# Substitutions in a nanobody against an Asgard MIP18 family-like protein

The starting design is a 122-residue nanobody modelled against a MIP18 family-like domain-containing protein from the Asgard group.

Target: MTPEISLSKENVEKAIKEVMHPEITMSLVDLGIATVKEVNNNKVLFEIAIPFPQVPELIINIFKRDLTAAVKKDFPVATIDFTLRIMTEEEQQRFLKSEQENWKGL

Starting design: QVQLQESGGGLVQAGGSLRLSCAASGNVGNILGMGWYRQAPGKERELVAGINLFGSTNYADSVKGRFTISRDNAKNTVYLQMNSLKPEDTAVYYCAVLVDPGGEVNSNETYWGQGTQVTVSS

Predicted starting complex, target first:
């Protein structure tokens, strides 16, 4: 039985550390896609940074689903919200390099 | 379940071109990346080219500049345009698709076609 702990930025970050991109062998955190913006009471706000406006909604919905599931595994009463932004040029270049180096085995 | 139908293989002279096609059917709403692998006799299956859902591509070094992968998401079809073919490109070419089955984190599955023979004569 795991001791019950408060919802915190650090605990949310730990919970999502291993949530992977569906098409890249890197985590959403390591790719710069997912950031914990705010944790208040039982509410978590994530920022999702996408590399291009053309990223399909299917992929964005997978990010949201998997981040939510990871948090709720440890904190089932949490409510999860998201905000979206486009990556900066520097973030895009890092993402593209990471994608090429860590392509899932297709 | 996703079913894959490959076409476009065959016999071609060195320097020639072929275009492979692979159409996915069945439960296609969750297809993510698509791509092509190849396997020559006595060798391991190797990635030739992949294209993810937003169009980013990855190529084996041995085919860069000669092969082009593309996809038509409306038709759930992936293509491989193979130009400047060499005898070393002779192999069975397999279509592969990555599918998100839903429900579980990090649970993607790969589906494989039956393969199409490409033979490049000198």
């Amino acid at each position: 039985m795991t001791p019950e702990i408060s919802l915190s930025k650090e605990n949310v970050e730990k919970a999502i550390k291993e949530v992977m991109h569906p098409e890249i062998t890197m985590s959403l955190v390591d790719l710069g896609i997912a950031t914990v913006k705010e944790v208040n009471n039982n509410k978590v706000l994530f920022e999702i940074a996408i590399p291009f406006p053309q990223v399909p909604e299917l992929i964005i919905n997978i990010f949201k689903r998997d981040l939510t599931a990871a948090v709720k595994k440890d904190f089932p009463v949490a409510t999860i919200d998201f905000t979206l932004r486009i990556m900066t040029e520097e973030e895009q270049q890092r993402f593209l390099k990471s994608e090429q180096e860590n392509w899932k085995g297709l | 379940q996703v079913q894959l139908q490959e076409s476009g293989g065959g016999l071609v002279q060195a320097g020639g071109s072929l275009r492979l096609s692979c159409a996915a059917s069945g439960n296609v709403g969750n297809i993510l990346g698509m791509g092509w692998y190849r396997q020559a006799p006595g060798k391991e299956r190797e990635l030739v080219a992949g294209i993810n859902l937003f169009g980013s591509t990855n190529y084996a070094d041995s085919v860069k500049g000669r092969f082009t992968i593309s996809r038509d998401n409306a038709k759930n079809t992936v293509y491989l345009q193979m130009n400047s073919l060499k005898p070393e490109d002779t192999a069975v070419y397999y279509c592969a698709v990555l599918v998100d089955p839903g429900g579980e984190v990090n649970s993607n599955e790969t589906y494989w076609g039956q393969g199409t023979q490409v033979t490049v004569s000198s």

Numbering is sequential along each chain, and residues belong to the binder unless identified as the target's. In CDR1, L32 rests on target P22, E23, L58 and I62. CDR2 reaches from hydrophobic target F52, P56 and I59 to target E99, Q100 and W103. CDR3 meets target E18, M20, R65 and D66, while framework Y37 holds the target's terminal L106. All structures and outcomes are computed predictions, with no lab measurement behind them.

## L32H and T57V

Versus the starting design, L32H in CDR1 with T57V in CDR2 is predicted to bind worse. The variant cannot be placed reliably, so its contacts are unknown. Polar histidine may suit the largely hydrophobic surroundings of L32 poorly, but its effect cannot be separated from that of T57V.

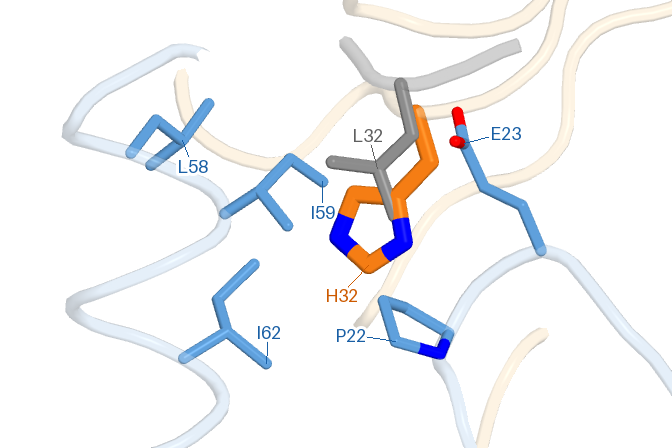
L32H near target P22, E23, L58 and I62, with the old side chain gray, the new one orange and target residues blue. Throughout, dashed lines are the polar contacts of just the one model drawn; the text goes by what most predictions agree on, which may be fewer bonds.

## S56Y and N58Y

S56Y with N58Y in CDR2 is likely a wash and is not kept. Y56 trades a hydrogen bond to target E99 for packing against target E99, Q100 and W103, while Y58 stays on that tryptophan. Contacts lost by L32 and N52 may offset the added packing.

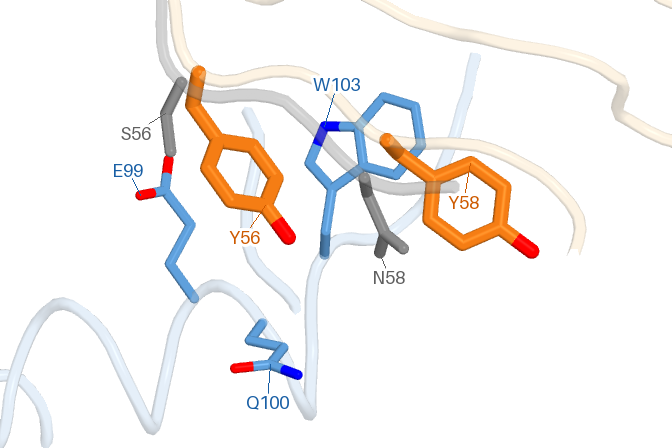
S56Y and N58Y beside target E99, Q100 and W103.

## N58F

N58F alone is predicted to strongly favor binding and is carried forward. Asparagine packs only against target W103, whereas phenylalanine also covers target E99 and Q100. A flat, nonpolar ring plausibly suits the tryptophan and the carbon stems of these polar side chains, outweighing contacts lost at N52, L53 and L98.

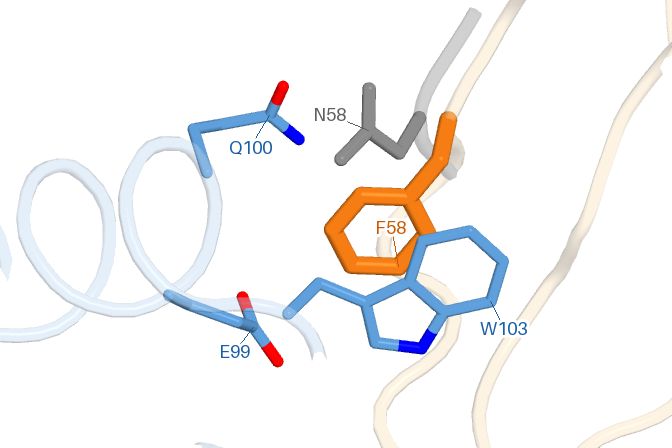
N58F beside target E99, Q100 and W103.

## F58Y and D100E

F58Y with D100E in CDR3 gives a predicted affinity loss. The ring keeps its partners, and E100 retains the salt bridge to target R65, but Y37 loses its hydrogen bond to the backbone of target L106. The contacts do not reveal which substitution is responsible.

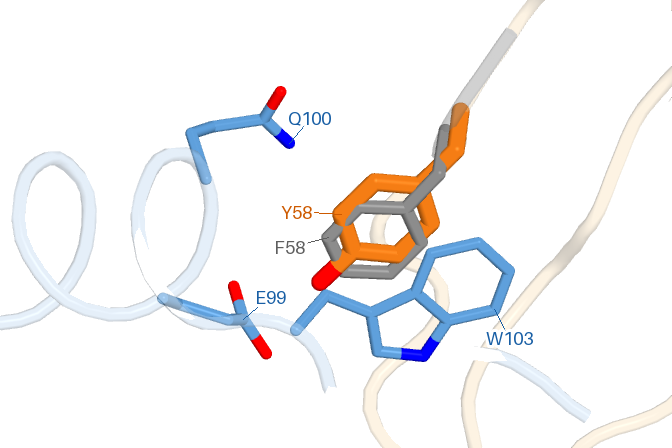
F58Y beside target E99, Q100 and W103.

## T57D

The T57D variant shows essentially unchanged predicted binding, and T57 stays. Either residue bonds to target Q100 through its own backbone, which probably explains why this side-chain swap matters little.

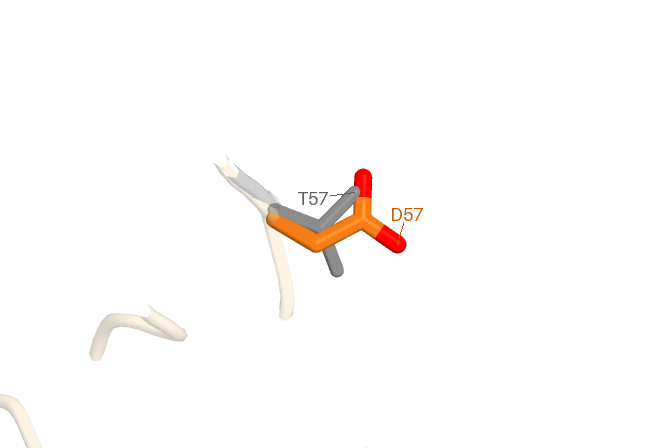
T57D, with no target residue near enough to be drawn.

## N30Y and D100E

N30Y in CDR1 with D100E seems to diminish predicted affinity. Y30 settles on target L58, which asparagine only grazes, and E100 keeps the salt bridge. However, L32 loses that same leucine, G33 its bond to target E23, and L98 its contact with target L106. D100E features in both this setback and the previous one but is not tested alone.

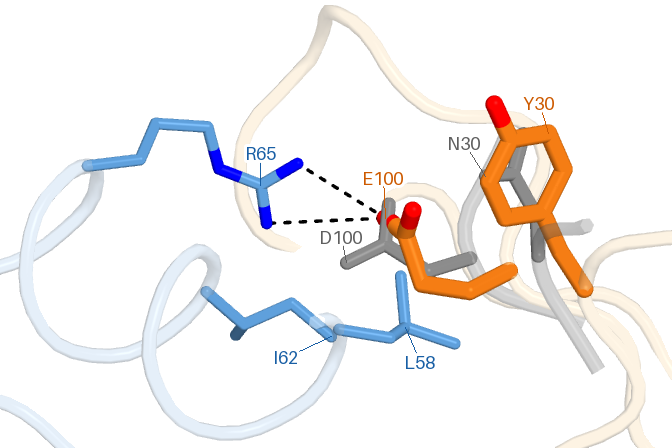
N30Y and D100E with target L58, I62 and R65.

## G29F and V105A

Versus the best design so far, G29F in CDR1 with V105A in CDR3 is predicted to bind about equally well, and neither is kept. Position 29 only skims target L58 even with a ring. The shorter A105 gives up packing against target D66, suggesting that this contact is peripheral.

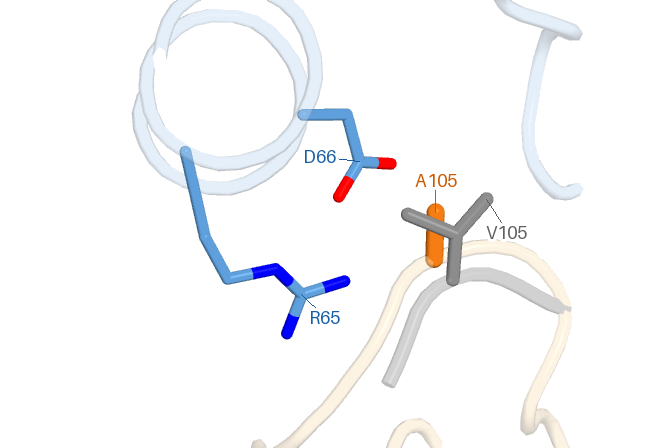
V105A near target R65 and D66.

## L32F and F54Y

L32F with F54Y in CDR2 is a predicted setback. F32 exchanges target L58 for target P22 and I59. Y54 gains a hydrogen bond to target H21 but loses target F52 and I59. The bulkier F32 may keep the neighboring ring from seating fully.

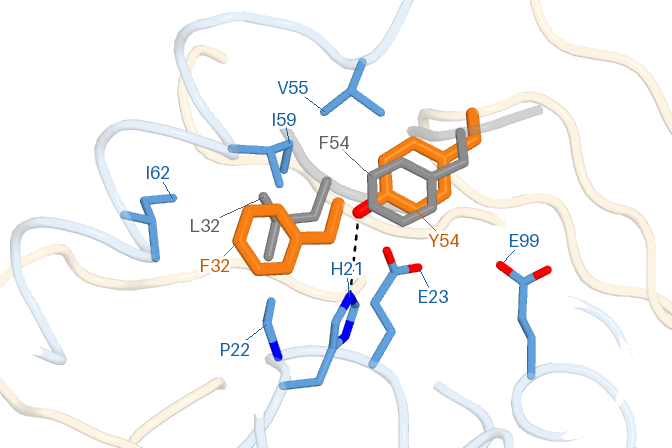
L32F and F54Y among target H21, P22, E23, V55, I59 and I62.

## F54N

F54N is predicted to strongly disfavor binding. Phenylalanine fills a hydrophobic pocket formed by target F52, V55, I59 and F95, while the small, polar asparagine merely brushes target P56 and E99. Vacating the pocket probably costs more than new contacts at N52 and L98 return.

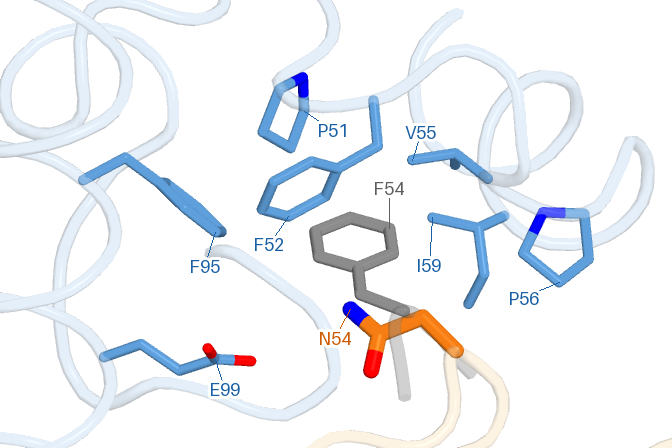
F54N with target F52, V55, P56, I59, F95 and E99.

## F54Y and N108T

F54Y with N108T in CDR3 gives a predicted affinity gain, and both are carried forward. Here Y54 keeps the pocket contacts, adds target P51 and hydrogen-bonds to target H21. T108 replaces a bond to the backbone of target P22 with packing on that residue and a bond to target K104. Either substitution may contribute, and the earlier loss with Y54 may reflect its pairing with F32.

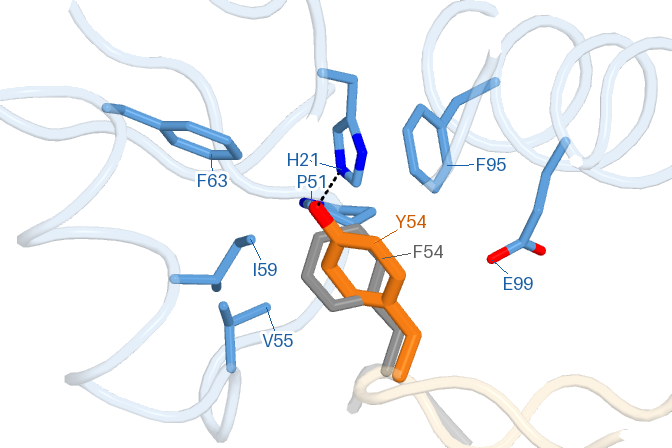
F54Y among target H21, P51, V55, I59 and F95.

## G50N and S56R

The G50N and S56R variant, altered in CDR2, shows much poorer predicted binding. N50 reaches target W103 and L106, where glycine makes little contact, and R56 turns a hydrogen bond with target E99 into a salt bridge. Meanwhile L32, L53 and Y54 lose target E23, P56 and I59, respectively. The larger side chains may shift the loops away from a better fit.

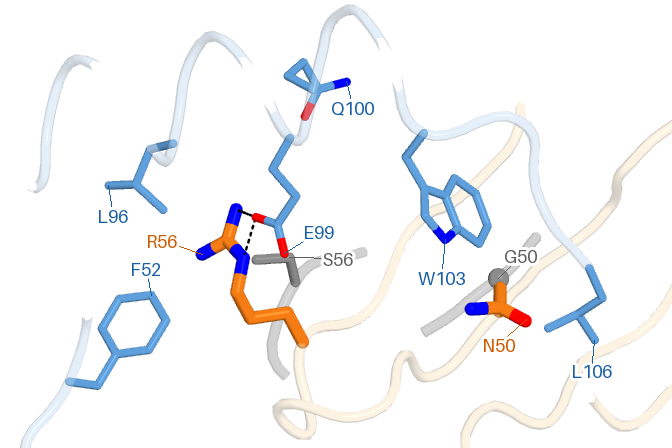
G50N and S56R with target F52, L96, E99, W103 and L106.

## G33S and N52D

G33S in CDR1 with N52D in CDR2 seems to enhance predicted affinity, and both are kept. S33 preserves the backbone bond to target E23, adds side-chain hydrogen bonds to target E23 and W103, and lies against the tryptophan. D52 loses a bond to target E99 and puts negative charge near target E23 and E99. Serine looks the likelier contributor, although this step does not isolate it.

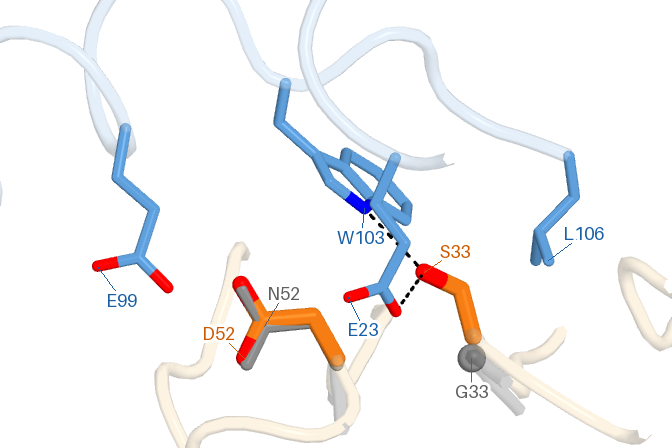
G33S and N52D near target E23, E99 and W103.

## L98T

Versus the best design so far, L98T in CDR3 is predicted to bind far worse. Leucine lies against target E23 and K104, whereas threonine hydrogen-bonds to that glutamate and touches target L106. L32, S33 and L53 also lose packing, so the longer nonpolar side chain may support the surrounding interface.

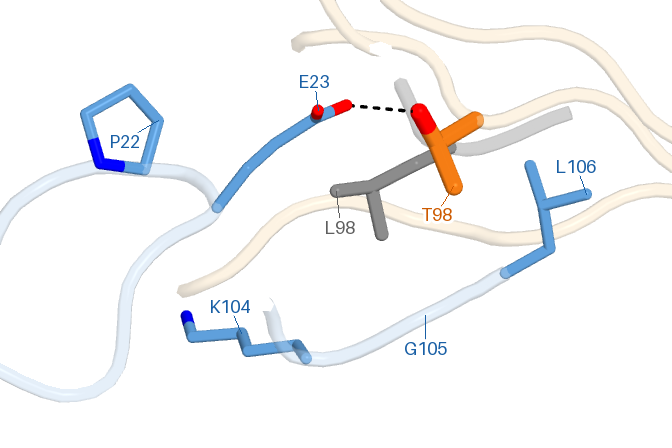
L98T near target P22, E23, K104 and L106.

## F58N and G102K

F58N with G102K in CDR3 is expected to be a setback. N58 bonds to target Q100 and still touches target W103, but no longer covers target E99 and Q100. Position 102 hardly reaches target R65 either way, so the missing ring is the probable cause, consistent with the N58F step.

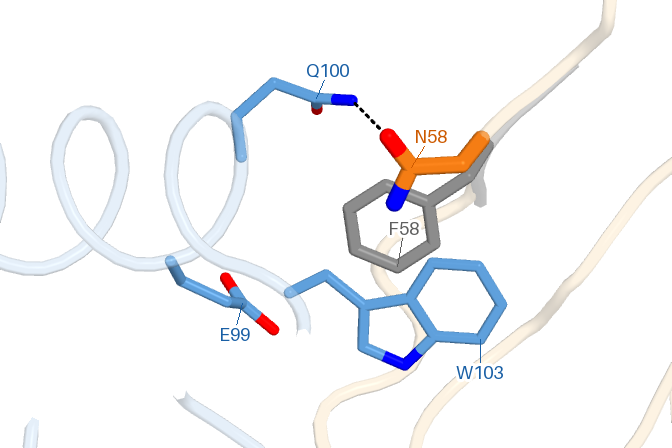
F58N beside target E99, Q100 and W103.

## F58H and N106Q

F58H with N106Q in CDR3 has a roughly neutral predicted influence on binding and is not kept. H58 preserves the ring's packing and adds hydrogen bonds to target E99 and Q100. Q106 swaps a bond to the backbone of target E18 for one to target D66. Histidine may stand in for phenylalanine, though opposing effects could also cancel.

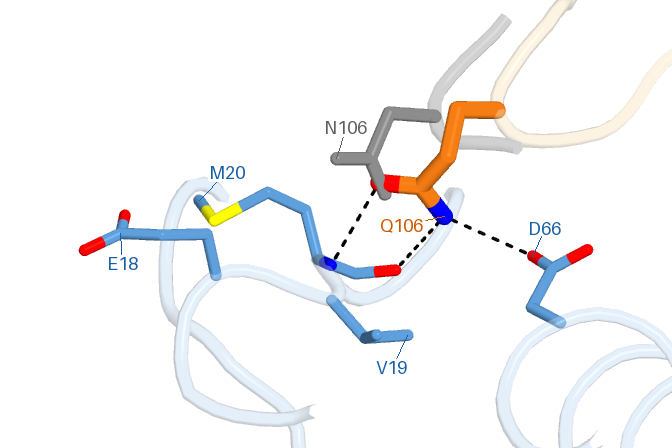
N106Q with target E18, V19, M20 and D66.

## I31K and F58L

I31K in CDR1 with F58L gives a large predicted affinity loss. Position 31 stays at the fringe of target L58. The binder's new leucine retains only target W103, and S33 loses its hold on that tryptophan. Hydrophobicity without a flat ring may be insufficient here, although the lysine could share responsibility.

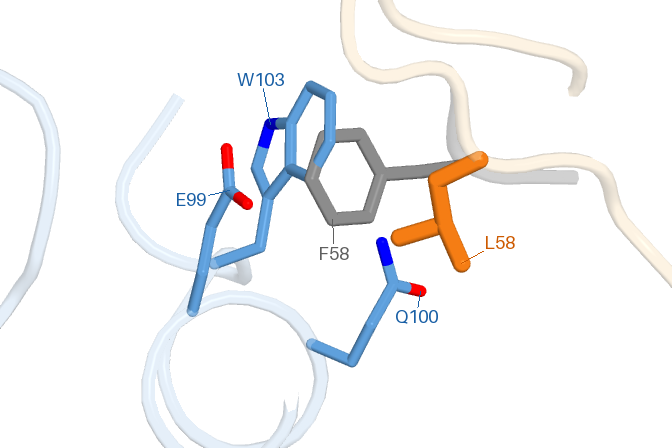
F58L beside target E99, Q100 and W103.

## L32E and L53R

The L32E and L53R variant shows much poorer predicted binding. It has no dependable docked arrangement from which to read contacts. The original leucines, in CDR1 and CDR2, together cover target P22, P56, L58 and I59, a nonpolar surface where burying charge is probably costly.

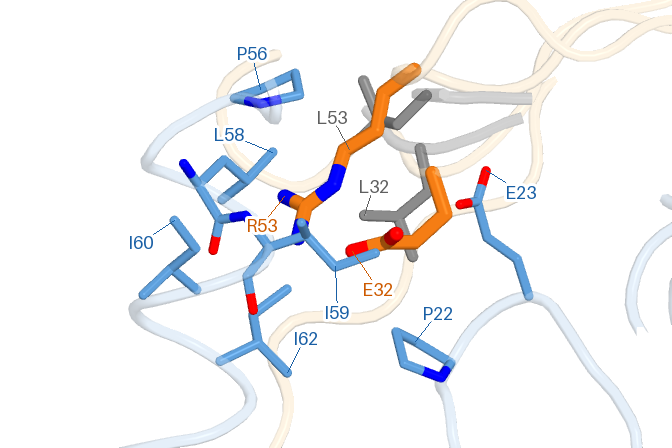
L32E and L53R laid onto the earlier design's pose, near target P22, E23, P56, L58 and I59.

## D52H

D52H seems to diminish predicted affinity. Histidine removes the like-charge pairing and hydrogen-bonds to target E99 and the backbone of target E23. However, S33 loses target W103, and Y54 loses its bond to target H21. The larger residue may relieve repulsion at the price of disturbing its neighbors.

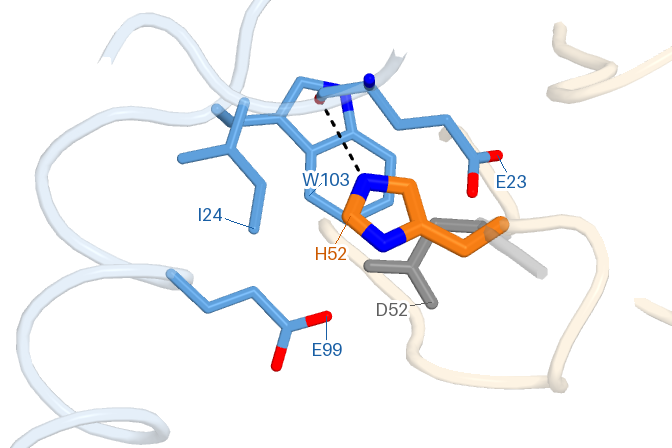
D52H among target E23, I24, E99 and W103.

## L53D

Versus the best design so far, L53D is predicted to bind far worse. Aspartate still touches target P56 and I59 but loses target L58 and the backbone bond to target E23. Placing a carboxylate on a hydrophobic patch, next to that glutamate, probably explains the loss.

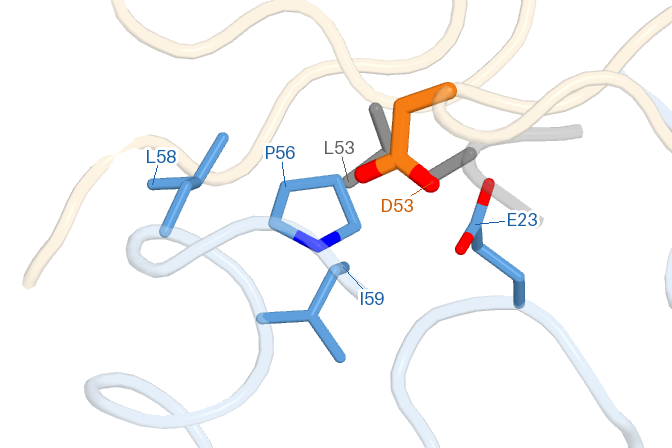
L53D near target E23, P56, L58 and I59.

## The best design overall

The best design carries G33S, N52D, F54Y, N58F and N108T. Its interface is modelled with confidence, and it is predicted to bind far better than the starting design.

Final design: QVQLQESGGGLVQAGGSLRLSCAASGNVGNILSMGWYRQAPGKERELVAGIDLYGSTFYADSVKGRFTISRDNAKNTVYLQMNSLKPEDTAVYYCAVLVDPGGEVNSTETYWGQGTQVTVSS

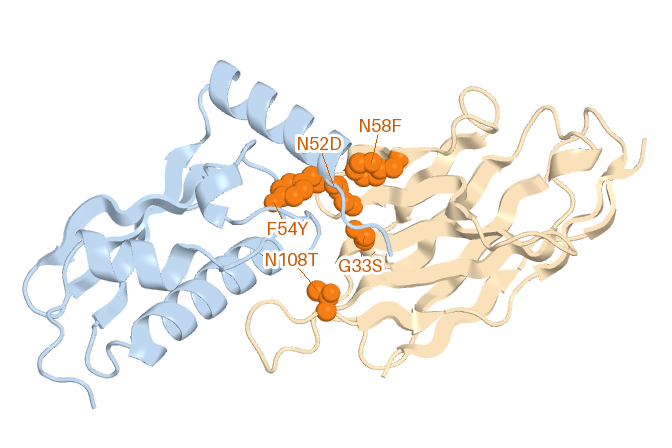
The final complex, with the target pale blue, the binder pale orange and side chains that differ from the start as orange spheres.

## What this target wants from a binder

The predictions favor two aromatic anchors in CDR2. Position 58 does well with a flat ring over target E99, Q100 and W103: phenylalanine has the clearest support, histidine may serve, and tyrosine shows no benefit in the pairs tried. Position 54 calls for a ring in the pocket of target F52, V55, I59 and F95, where tyrosine can also bond to target H21.

Around these anchors, the predictions favor leucine at 32, 53 and 98, and small hydrogen-bonding residues at 33 and 108, although S33 and T108 each improve the design only as tested with a second substitution. The retained D100 pairs with target R65.

They disfavor charge on the hydrophobic patch under 32 and 53, small polar residues at 54 or 98, and loss of the ring at 58. Extra bulk at 52, or at 50 and 56 together, also lowers predicted affinity even where it creates attractive local contacts.